Interviewer: The target is a TfoX N-terminal domain-containing protein from Nitrososphaerota, possibly just one domain of it, and the binder is a nanobody. Both are numbered sequentially.

Target: MPNYHSLKNKVAEIPKVTTKPMFGYQCYSISGKFFVGFSNKNDWQVIIRLPKEEQQIAIKTNGIKPFSHGAKMGWIEVNSTLVTNNSALKWVKKGHEYAKSLAKQ

Starting binder: QVQLVESGGGLVQAGDSLRLSCAASGRTSSVYISGWFRQAPGKERERVASISWDGTSKDYADSVKGRFTISRDNAKRTLYLQMNTLKPEDTAVYYCAALTRNDNLYWGQGTQVTVSS

What is the site like?

Designer: The target presents hydrophobic M22, F23, F34, M73 and W75, polar S68 and H69, and basic K33, K41, R49 and K72. Structures and outcomes here are computed predictions, not measurements.

Interviewer: Take S52N with N102G. The binder's S52 grazes target H69, and its N102 makes a backbone hydrogen bond to K33. Is that a predicted gain or loss for binding?

Designer: A gain, so this becomes the working design. N52 packs against H69, and G102 keeps the backbone bond, which needs no side chain. The closer fit may help, though either mutation could be responsible.

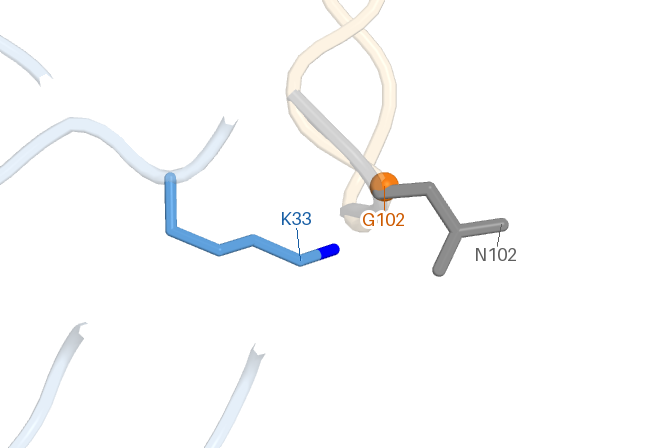
N102G beside target K33, with the old side chain gray, the new one orange and the target blue. Here and below, any dashes link polar atoms that lie close in one sampled model; a bond that most other predictions lack is treated as absent in the text.

Interviewer: Now S57L with D103Y. S57 hydrogen-bonds to target S68 and H69. D103 packs on K33 and F34, bonds to the F34 backbone and forms a salt bridge with R49. Should I expect binding to change?

Designer: Yes, much for the worse, with no reliable pose predicted. Both mutations add bulk and give up specific polar interactions, which plausibly explains it.

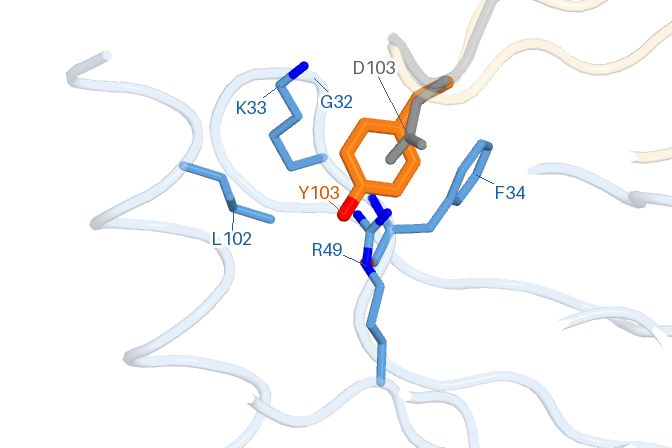
D103Y overlaid on the earlier pose, near target K33, F34 and R49.

Interviewer: The binder's I33 contacts target F23 and H69, and its L105 contacts F23. Does I33V with L105R weaken the predicted interaction?

Designer: Yes, severely, and the binder's placement becomes uncertain. Valine offers less packing surface and arginine brings charge to a hydrophobic patch, so both are suspects.

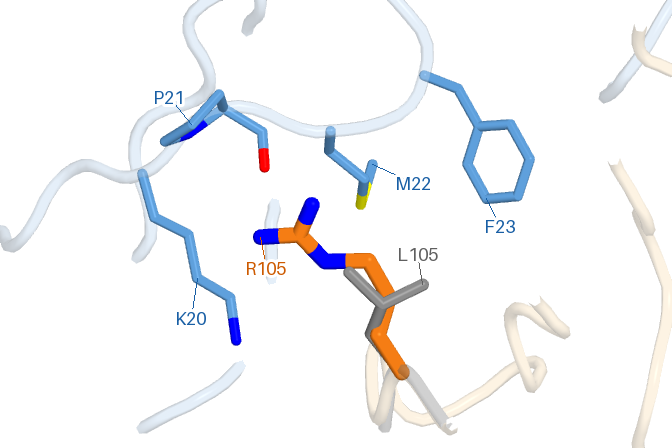
L105R overlaid on the earlier pose, near target M22 and F23.

Interviewer: Would L105I alone, replacing that leucine against F23, be a gain or a loss?

Designer: A predicted gain, and it joins the working design. I105 rests on target M22 instead. The binder's A97 picks up F23 as S50 leaves it, and Y32 gains contact with G70. Isoleucine's different branching probably lets the surfaces settle together better.

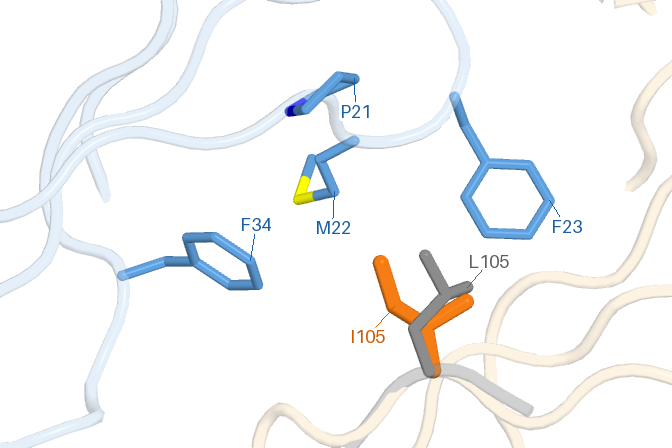
L105I beside target M22 and F23.

Interviewer: The binder's D59 just brushes H69, while L99 lies against M22 and F23. Should I expect D59N with L99Y to leave binding intact?

Designer: No, it is predicted to be far worse, without a convincing pose. Tyrosine may be too large for leucine's place, though losing the charge at 59 could also matter.

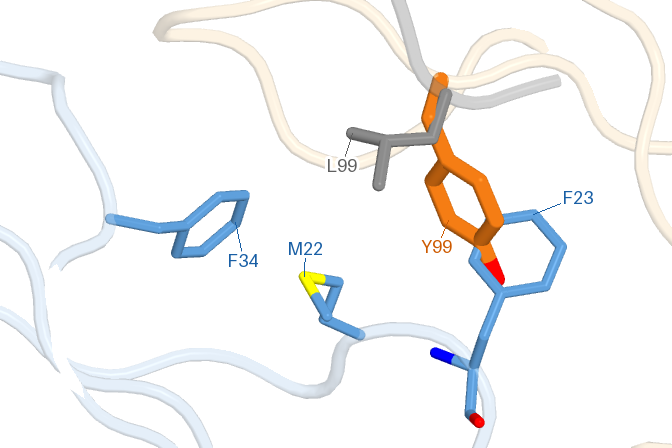
L99Y overlaid on the earlier pose, near target M22, F23 and F34.

Interviewer: The binder's Y32 packs on G70 and M73 and hydrogen-bonds to W75. Does Y32R weaken the interaction?

Designer: Yes, drastically in the prediction, which finds no dependable pose. Arginine removes the aromatic ring and would put positive charge near target R49 and K72, likely a poor match.

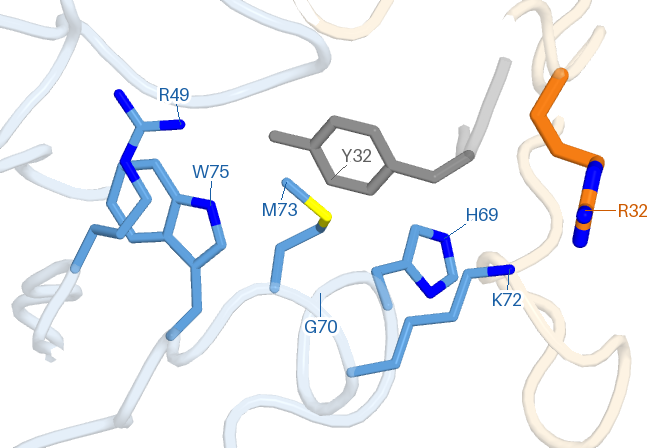
Y32R overlaid on the earlier pose, near target R49, G70, K72, M73 and W75.

Interviewer: What about S50N with D103Y, gain or loss? S50 hydrogen-bonds to H69, and D103 engages K33, F34 and R49.

Designer: A large predicted loss, with the pose unresolved. Both variants containing D103Y fare badly, suggesting the salt bridge matters, but neither isolates it.

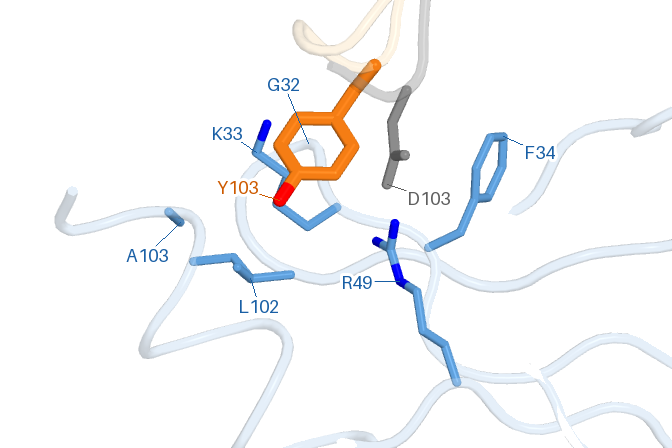
D103Y overlaid on the earlier pose, beside target K33, F34 and R49.

Interviewer: The binder's W53 hardly reaches K72, and S57 packs and hydrogen-bonds against S68 and H69. Should I expect W53G with S57A to change binding?

Designer: Yes, for the better by prediction, and both enter the working design. G53 makes no lasting contact, and A57 packs only on S68. The contacts don't explain the gain, but the serine's hydrogen bonds appear dispensable here.

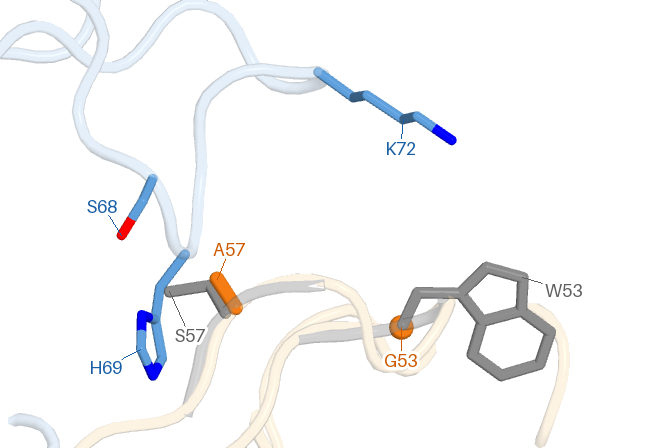
S57A and W53G near target S68, H69 and K72.

Interviewer: V31 has no stable target contact, and D54 forms a salt bridge with K72. Does V31I with D54E weaken the interaction?

Designer: No, predicted binding is essentially unaffected, so the working design stays. I31 remains uninvolved, while E54 keeps the bridge and adds packing on K72. The binder's G102 regains a backbone bond to K33 that had lapsed, without evident benefit.

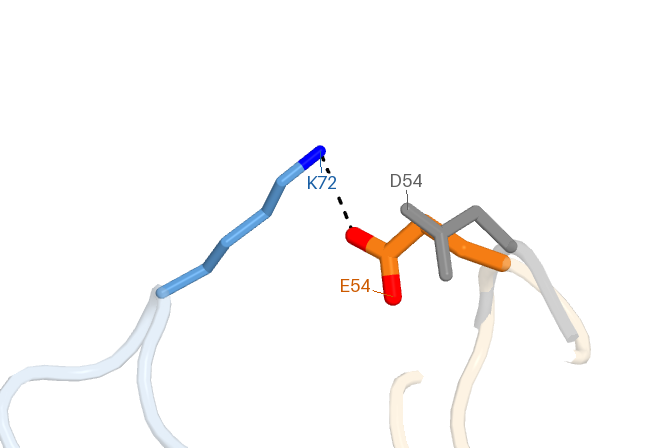
D54E beside target K72.

Interviewer: Y32 touches G70, M73 and W75, and I105 touches M22. Would Y32L with I105Y be a gain or a loss?

Designer: A heavy predicted loss. L32 keeps only M73. Y105 packs on M22 and F23 and bonds to the F23 backbone, but the binder loses S50's backbone bond to H69 and R101's contact with M73. The missing ring at 32, the extra bulk at 105, or both may unsettle the fit.

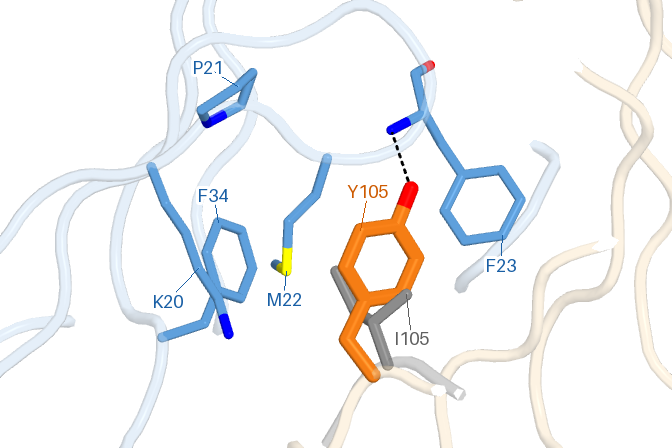
I105Y near target M22, F23 and F34.

Interviewer: Should I expect I33Q, where isoleucine packs on F23 and H69, to leave binding intact?

Designer: No, predicted binding worsens. Glutamine reaches the same two residues, but its polar amide probably suits those rings less well than a hydrocarbon does.

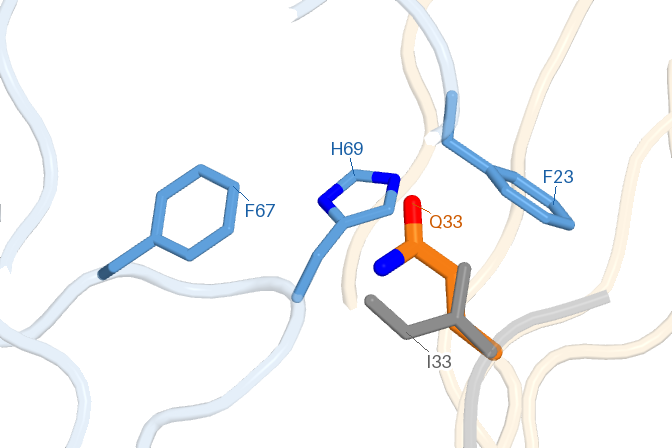
I33Q near target F23, F67 and H69.

Interviewer: S50 now makes two kinds of hydrogen bond with H69, one involving backbone, and I51 skims that histidine. Does S50N with I51N weaken the interaction?

Designer: Yes, sharply, and no trustworthy pose is predicted. Asparagine may crowd position 50, consistent with the other S50N variant. However, I51 typically faces the nanobody's core, so making it polar could also disturb the fold.

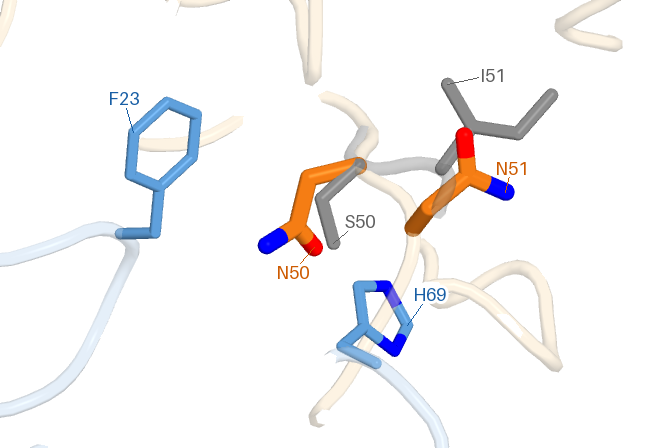
S50N and I51N overlaid on the earlier pose, near target F23 and H69.

Interviewer: Is D54E by itself, at the salt bridge to K72, a gain or a loss?

Designer: Neither, according to the prediction, so D54 stays. Glutamate again preserves the bridge and adds packing. The flexible lysine presumably accommodates either acid.

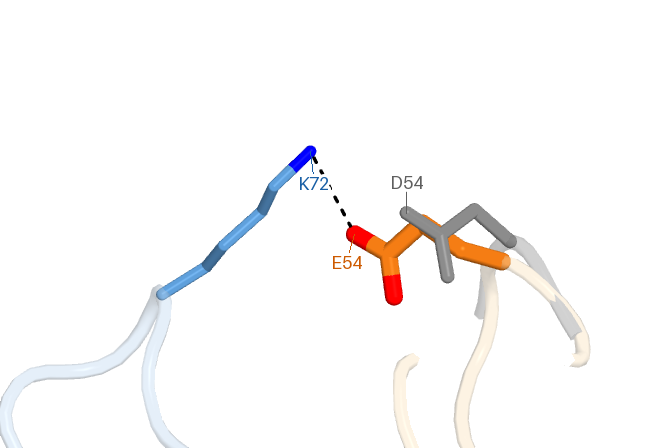
D54E next to target K72.

Interviewer: The binder's R101 lies against M73. Should I expect R101N to change binding?

Designer: Yes, the prediction is worse. N101 still touches M73, so the contacts give no clear answer. Arginine's length or charge may contribute.

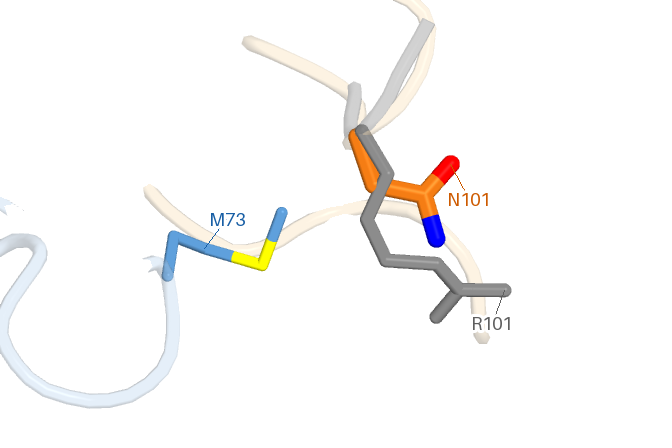
R101N beside target M73.

Interviewer: In the current working design, Y32 still meets G70, M73 and W75. Does Y32R weaken the interaction here?

Designer: Yes, predicted binding again falls steeply, with no settled pose. The intervening mutations apparently don't reduce the need for tyrosine's ring and hydrogen bond.

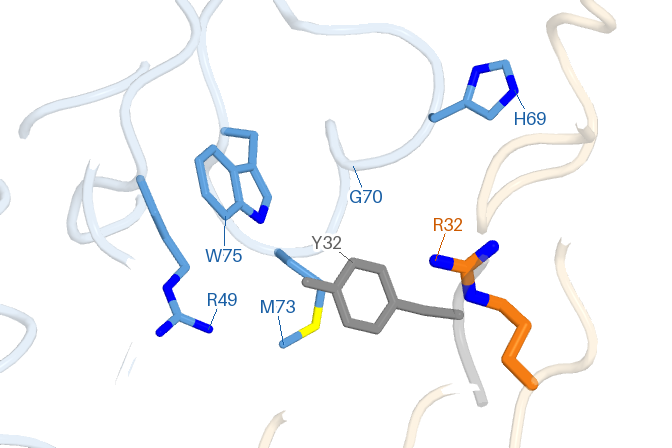
Y32R overlaid on the earlier pose, near target R49, G70, M73 and W75.

Interviewer: A57 packs on S68, and R101 on M73. Would A57I with R101L be a gain or a loss?

Designer: A large predicted loss. I57 reaches both S68 and H69, and L101 keeps M73, but the binder's Y32 loses its bond to W75 and N52 loses H69. Bulk at 57 may shift the binder, and replacing arginine may add to the cost.

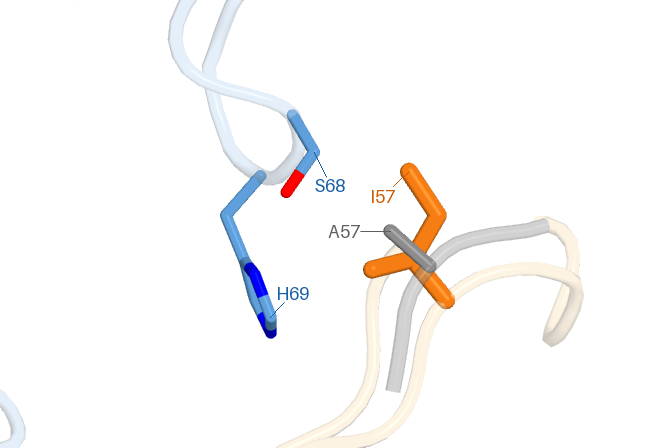
A57I beside target S68 and H69.

Interviewer: Which design comes out best overall?

Designer: The working design with S52N, W53G, S57A, N102G and L105I. Its predicted binding is far better than the start's, and its modelled interface is confident.

Final binder: QVQLVESGGGLVQAGDSLRLSCAASGRTSSVYISGWFRQAPGKERERVASINGDGTAKDYADSVKGRFTISRDNAKRTLYLQMNTLKPEDTAVYYCAALTRGDNIYWGQGTQVTVSS

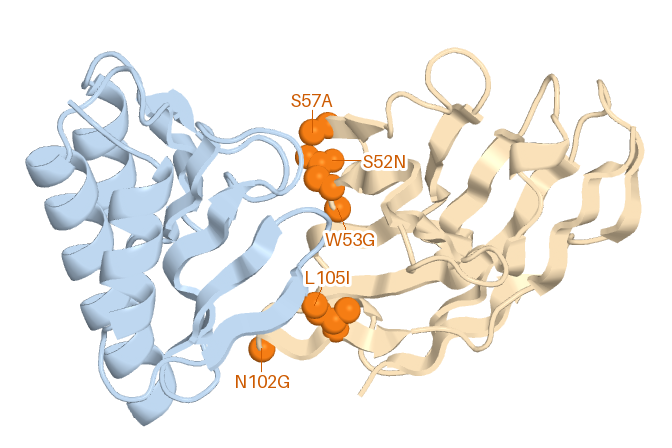
The final complex, with the target pale blue, the binder pale orange and side chains that differ from the start as orange spheres.

Interviewer: So what does this target want from a binder?

Designer: The predictions favor nonpolar packing on target M22 and F23 from the binder's I33, A97, L99 and I105, supported by framework F37 and R47. They favor tyrosine at 32, spanning G70, M73 and W75, and arginine at 101 against M73. Around S68 and H69, compact residues do well: S50, N52 and A57. Acids meet the target's positive charges, with D103 at R49, D62 at K41, and aspartate or glutamate at 54 for K72.

Avoid arginine at 32, glutamine at 33 and asparagine at 101. Bulky replacements at 57, 99, 103 and 105, and asparagine at 50, also look unfavorable, though that evidence comes only from paired mutations.